# Side-chain swaps in a nanobody against the thioesterase PaaI

A helical tryptophan is the landmark of this site on the hydroxyphenylacetyl-CoA thioesterase PaaI from Ilumatobacter sp. The binder is a 118-residue nanobody (VHH), numbered sequentially and not by an antibody scheme. Every structure and outcome here is computed, and none comes from a binding measurement.

Target sequence: MHGRDPSAEAFGISVVDAGPGTATVEMRVAPWMCNGLGTCHGGVVFTLADSAMAFASNGGGEVAFAVAASVDLVAPASEGDVLRATATEQWSGGRTGLYDATVTRDDGSTVAVFRGRVRRTGATVLGTTVLEGDGS

Starting nanobody: QVKLEESGGGLVQAGGSLRLSCAASGRTFSIYIVGWFRQTPGKERELVAAILVISGNTHYADSVKGRFTISRDNAKSTVYLQMNSLKPEDTAVYYCAALGPLSSAAYWGPGTQVTVSS

At the start, the binder's I33, A50, L52 and H59 gather around that tryptophan, target W32. Binder I33, F37, A97 and L99 cover target F11, while CDR3 hydrogen-bonds to target D50 and reaches the strand spanning F65 to A69. Each variant is built on the current lead, initially this starting design, and compared with it. All swaps are in the binder.

## 1. S55R

S55, in CDR2, only grazes target H41. Arginine here is predicted to stabilize the complex, and the variant becomes the current lead. R55 packs against H41, which binder L52 lets go, and binder Q1 picks up target F65. The long side chain probably covers the histidine ring better than a small, polar serine does.

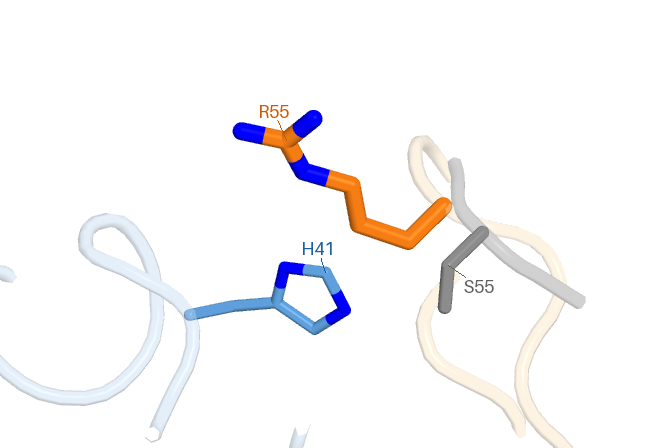
S55R beside target H41, with the old side chain in gray, the new one in orange and target residues in blue. Dashes in these pictures mark polar contacts in a single prediction; the text counts only contacts that most of the models share.

## 2. G100A/S104A

Both positions lie in CDR3. G100 brushes target T47 and D50. S104 packs on target F65 and hydrogen-bonds to the backbone of A66, while its own backbone bonds to D50.

Predicted affinity decreases. A104 keeps neither hydrogen bond, A100 makes little contact, and binder L102 trades target A68 for F46. The missing hydroxyl or a less pliable loop could be responsible, and the pair cannot tell them apart.

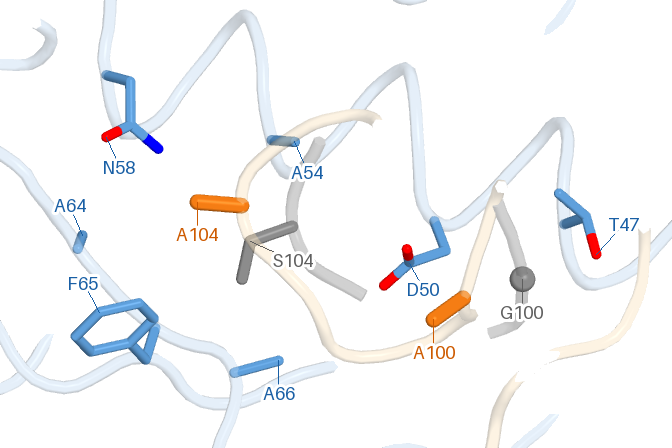
G100A/S104A with target residues including T47, D50, F65 and A66.

## 3. Y32E/R55A

Binder Y32, in CDR1, rests on target G43 and V44, and R55 lies against target H41. The result is a predicted gain, so the current lead now carries both swaps.

E32 retains only G43. A55 still packs on H41, and binder L52 returns to that histidine, suggesting that a methyl group suffices here and leaves room for the leucine. Neither swap can take the credit alone.

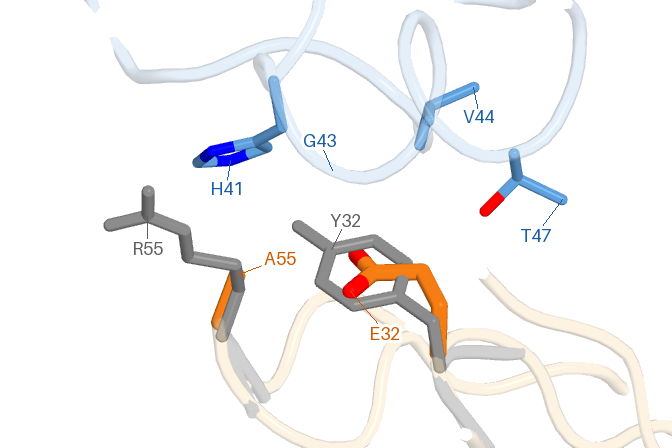
Y32E/R55A near target H41, G43, V44 and T47.

## 4. A98L

A98, at the base of CDR3, sits at the edge of contact with target F11. Leucine brings a large predicted loss.

L98 finds no steady partner, and the nanobody shifts. Binder F37 and A97 meet target P6, while binder E32 leaves G43 and I33 leaves W32. The added bulk seems to disturb how the binder sits without burying anything useful.

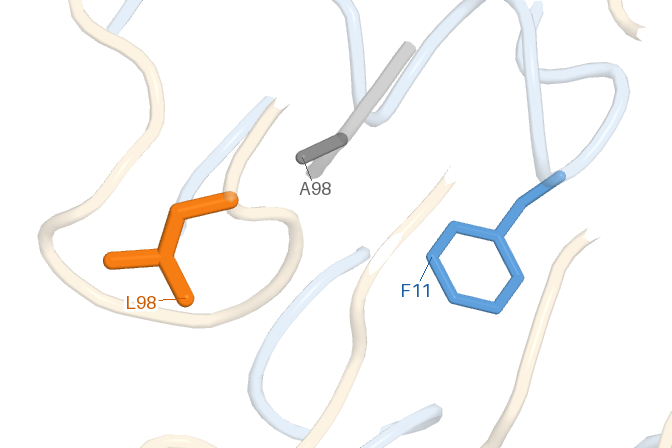
A98L next to target F11.

## 5. A50K/S103T

Binder A50, in CDR2, packs on target W32, and S103, in CDR3, skims target D50. Together these swaps are predicted to destabilize the complex severely.

No reliable pose emerges, so there are no new contacts to read. A long, charged lysine plausibly fits badly in the close quarters beside the tryptophan, though the threonine may contribute.

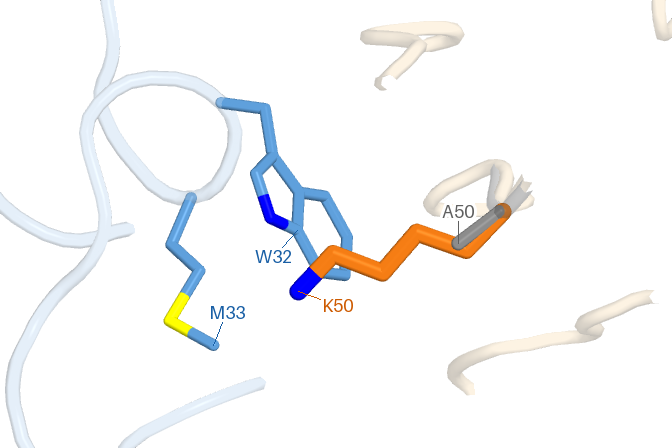
A50K near target W32 and M33, with the variant laid onto the earlier design's pose.

## 6. E32Y/G100P

Binder E32 touches target G43, and G100 lies lightly against T47 and D50. Predicted affinity falls sharply.

The restored tyrosine regains V44 and P100 packs on D50, but the pose moves. Binder I33 comes off target W32, L99 off T47 and P101 off F46. A rigid proline directly before P101 may reshape CDR3, although its effect is not separated from the tyrosine's.

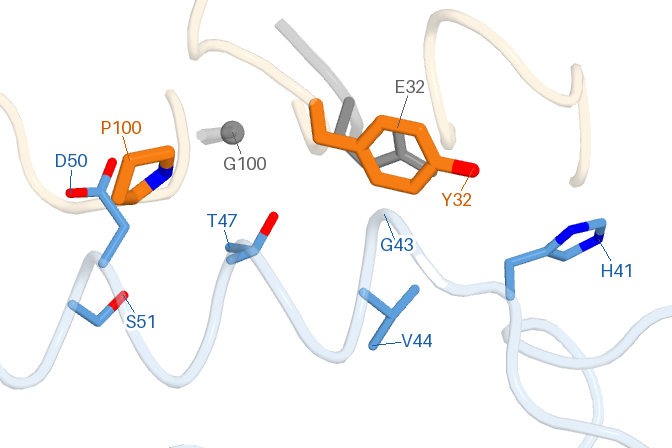
E32Y/G100P with target residues including G43, V44, T47 and D50.

## 7. L102E/S103R

L102 lies across target A66, A68 and A69, with its backbone hydrogen-bonded to D50. Its neighbor S103 has only a glancing contact with D50. The predicted loss is large.

In a displaced pose, E102 packs on target F65 and R103 on V63, and binder I33 loses W32. Glutamate is probably a poor match for an alanine-rich surface near an aspartate, but the bulky arginine could also be moving the loop.

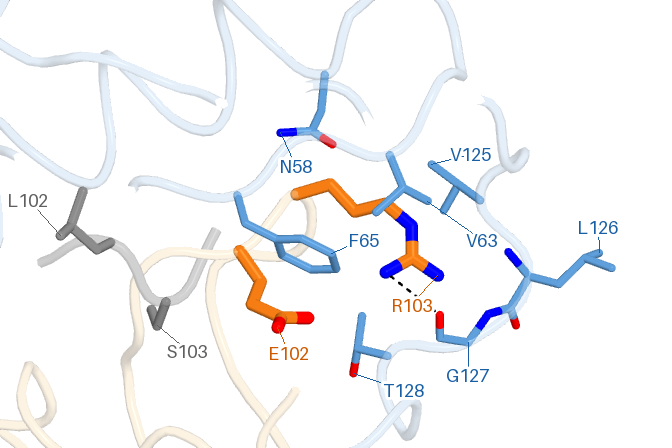
L102E/S103R near target residues including V63 and F65, with the old binder laid onto the new pose.

## 8. A50I

Binder A50 presents just a methyl group to target W32. Enlarging it to isoleucine is predicted to destabilize the complex.

I50 reaches both F11 and W32, yet the binder shifts: its I33 loses W32, E32 loses G43, and F37 moves from target A10 to P6. The branched side chain appears to act as a wedge, gaining contact at its neighbors' expense.

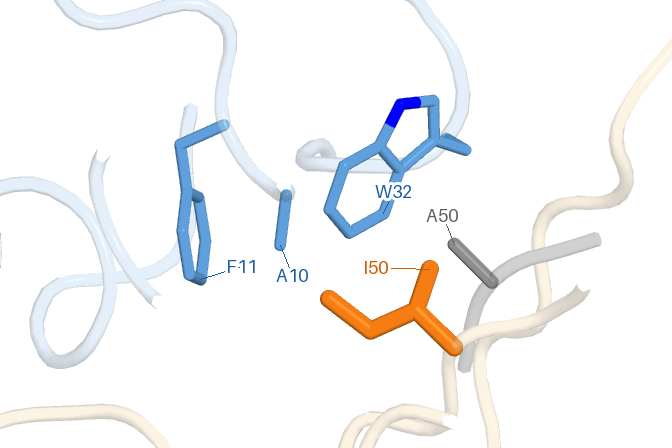
A50I among target A10, F11 and W32.

## 9. L102P

This variant changes only L102, with its backbone bond to target D50 and its packing on A66, A68 and A69. Predicted affinity is essentially unchanged, and the current lead keeps leucine.

P102 holds only A66 and, like any proline, has no backbone NH to donate. Meanwhile binder P101 packs on D50 and N57 hydrogen-bonds to target H41. These additions may compensate, or the leucine's contacts may matter less than they appear to.

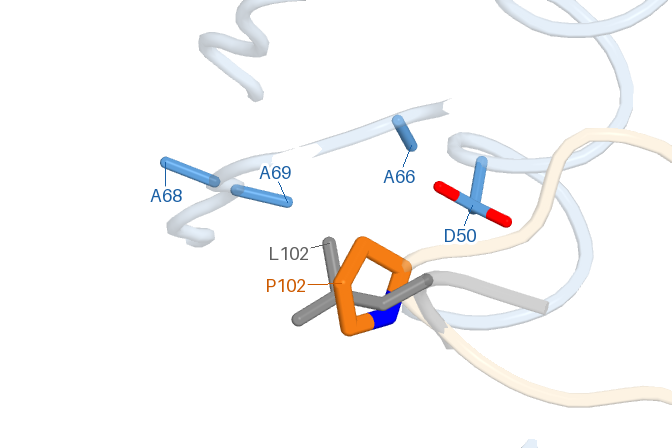
L102P beside target D50, A66, A68 and A69.

## 10. L52E/L99G

L52, in CDR2, nestles among target W32, M33, H41 and V44. L99, in CDR3, contacts target A8, F11 and T47. Replacing both causes a steep drop in predicted affinity.

The variant has no trustworthy placement on the target. One swap puts charge into a largely nonpolar patch and the other removes a hydrophobic side chain altogether, so either could plausibly undo the interface.

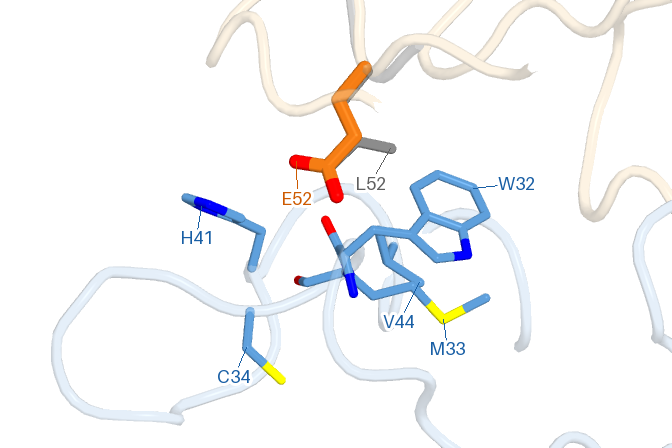
L52E near target W32, M33, C34, H41 and V44, with the variant laid onto the earlier design's pose.

## 11. G100F

G100 passes close to target T47 and D50 with hardly any contact. Phenylalanine is predicted to destabilize the complex strongly.

Despite its size, F100 merely grazes D50. Binder P101 loses T47, L102 loses A68 and Q1 loses F65. The ring apparently finds no pocket, and the loop around it fits less well.

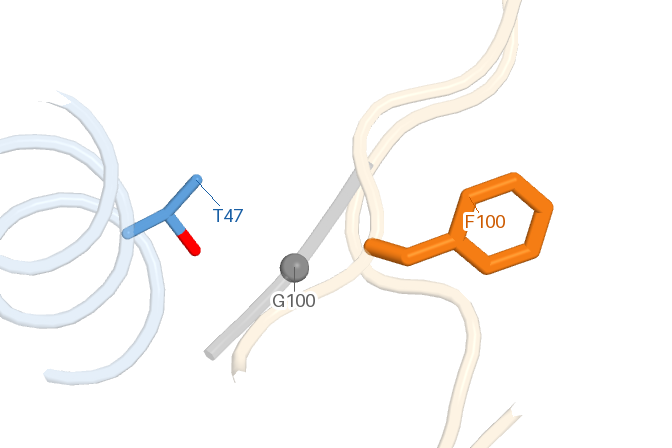
G100F next to target T47.

## 12. L52P/H59L

Both CDR2 residues pack on target W32, and L52 also meets M33, H41 and V44. A large predicted loss follows.

The modelled placement is too uncertain to interpret. Proline could distort CDR2 while giving up the leucine's reach, and H59L removes a ring from beside the tryptophan. Their separate costs are unknown.

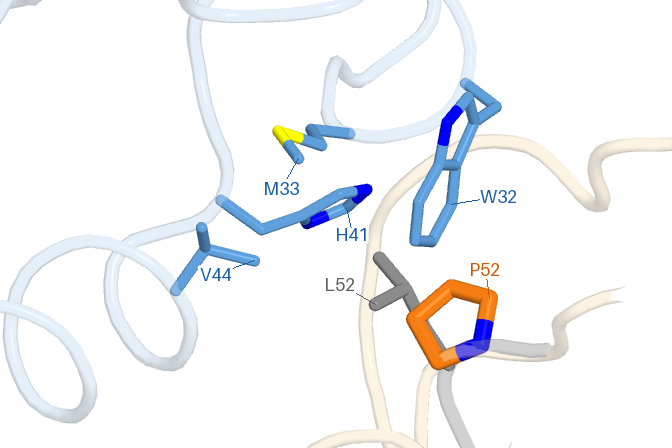
L52P near target W32, M33, H41 and V44, with the variant laid onto the earlier design's pose.

## 13. G100N

The glycine skirting target T47 and D50 now becomes a modestly sized polar residue. Predicted affinity decreases greatly.

N100 scarcely meets D50. Binder L102 loses its bond to D50 and its packing on A68, and E32 leaves G43, although I31 gains target F46 and P101 gains D50. Since both aromatic and polar replacements fare poorly, the position may need glycine's backbone freedom or its lack of a side chain.

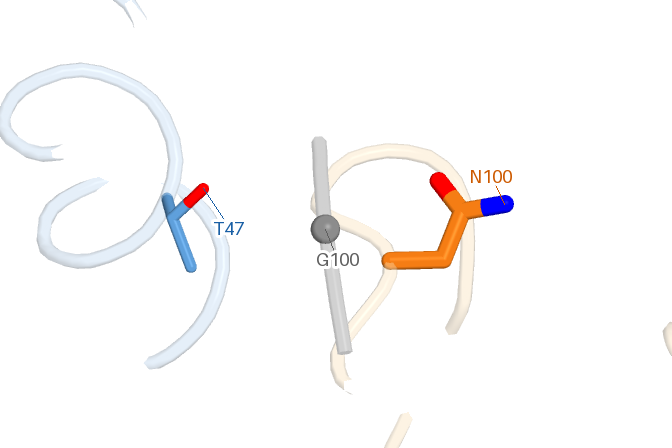
G100N next to target T47.

## 14. A50S/A97R

Each alanine packs on a target aromatic ring, binder A50 on W32 and A97, at the start of CDR3, on F11. The combination is predicted to be strongly destabilizing.

No dependable pose is found. Arginine likely crowds the nonpolar cluster around F11, but serine also brings a polar group up to the tryptophan, and neither is tested alone.

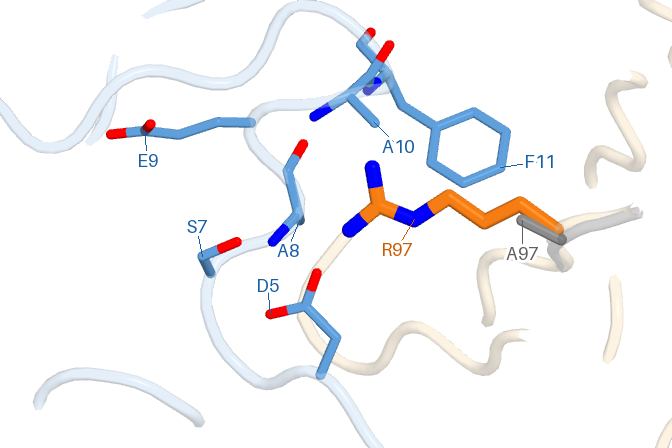
A97R near target residues including S7, A10 and F11, with the variant laid onto the earlier design's pose.

## 15. A106G

In the current lead, A106, late in CDR3, packs on target F11 and shares a backbone-to-backbone hydrogen bond with D5. Glycine yields a predicted gain and is carried forward.

The backbone of G106 bonds to target R4. Binder A98 and A105 make backbone hydrogen bonds to S7, and framework R45 forms a salt bridge with D5, while S104 gives up F65 and A66. Removing the methyl probably lets the loop and the target's N-terminal segment settle together in a new way.

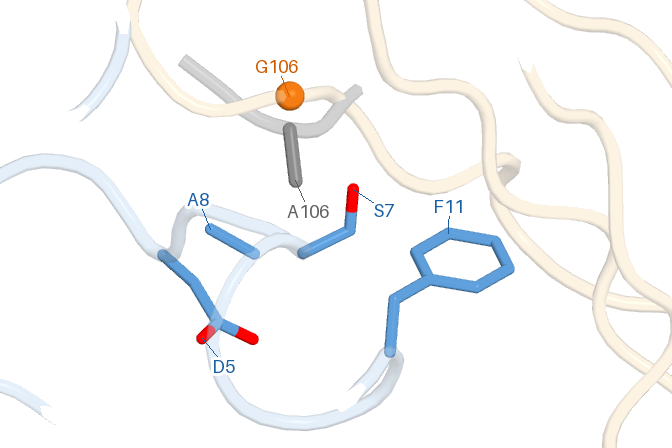
A106G with target D5, S7, A8 and F11.

## 16. E32Y/S104A

Binder E32 contacts target G43, and S104 now hydrogen-bonds to target R4 through its backbone. There is no appreciable predicted change, so the current lead stands.

Y32 adds V44, A104 keeps the bond to R4, and binder N57 gains one to H41. A backbone bond needs no hydroxyl, which may explain why alanine is tolerated. Unless the swaps cancel, glutamate at binder position 32 offers little over tyrosine in this setting.

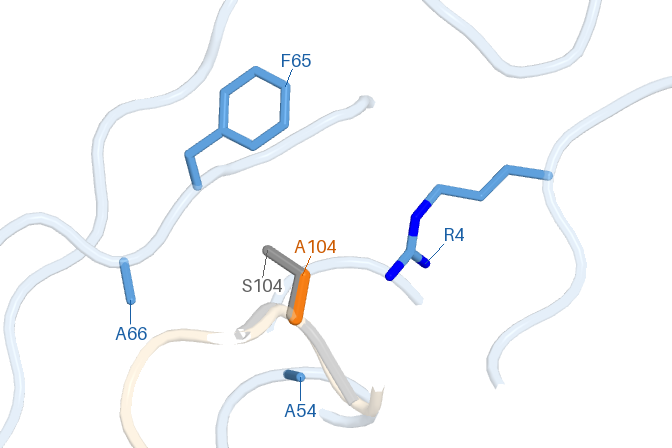
S104A near target R4, A54, F65 and A66.

## 17. G100E

G100 still makes only faint contact with target T47 and D50. With glutamate, predicted affinity decreases.

E100 hardly engages D50. Binder E32 gains V44, but R27 loses its bond to the backbone of target A66, L102 loses A69, and S104 loses R4. Repulsion from D50 is possible, though uncharged replacements also suffer, so the loss of glycine is the more general explanation.

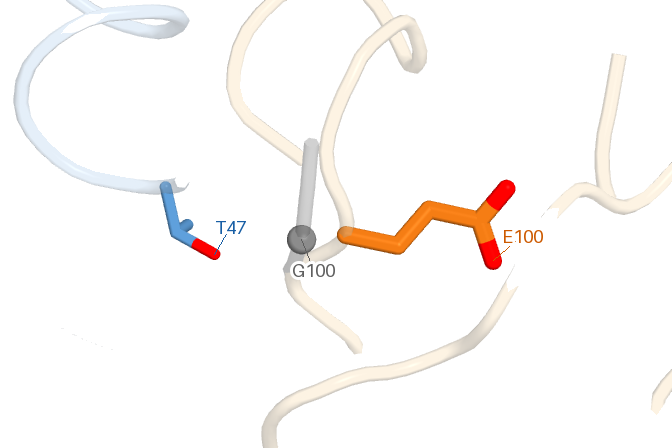
G100E next to target T47.

## The best design and what the target favors

The best design is variant 15, which differs from the start by Y32E/S55A/A106G. Its predicted affinity is much higher, and its interface is modelled with confidence.

Final nanobody: QVKLEESGGGLVQAGGSLRLSCAASGRTFSIEIVGWFRQTPGKERELVAAILVIAGNTHYADSVKGRFTISRDNAKSTVYLQMNSLKPEDTAVYYCAALGPLSSAGYWGPGTQVTVSS

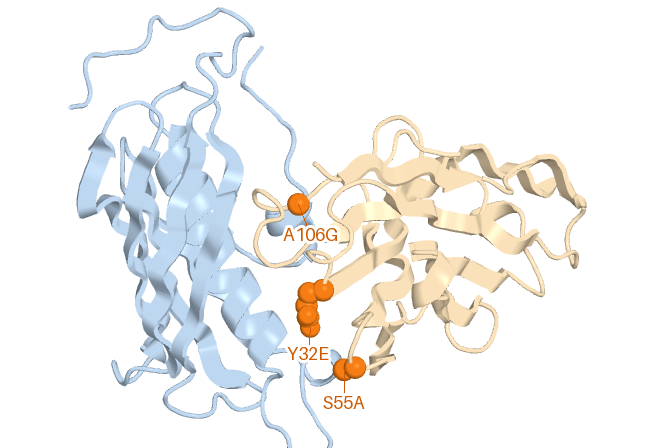
The whole final complex, with the target in pale blue, the binder in pale orange and side chains that differ from the start as orange spheres.

The predictions favor close, mostly nonpolar packing around target W32 and F11. Binder I33, A50, L52 and H59 surround the tryptophan, with N57 bonding to the target backbone there, while I33, F37, A97 and L99 cover the phenylalanine. Keeping leucines at binder positions 52 and 99 and alanines at 50 and 97 is favored, though only position 50 is tested alone. Alanine at binder position 55 is enough to meet target H41.

In CDR3, the predictions favor alanine over leucine at 98 and glycine at 100 and 106. With G106, the loop's backbone bonds to target R4, S7 and A8, and binder R45 pairs with D5. Binder positions 32, 102 and 104 look more forgiving, accepting tyrosine, proline and alanine, respectively.

The swaps to avoid are those that add bulk at the small binder positions 50 and 98, replace G100 or, on the evidence of paired swaps, put charge against the target's nonpolar patches. An extra contact is unlikely to raise predicted affinity if it unseats the surrounding residues.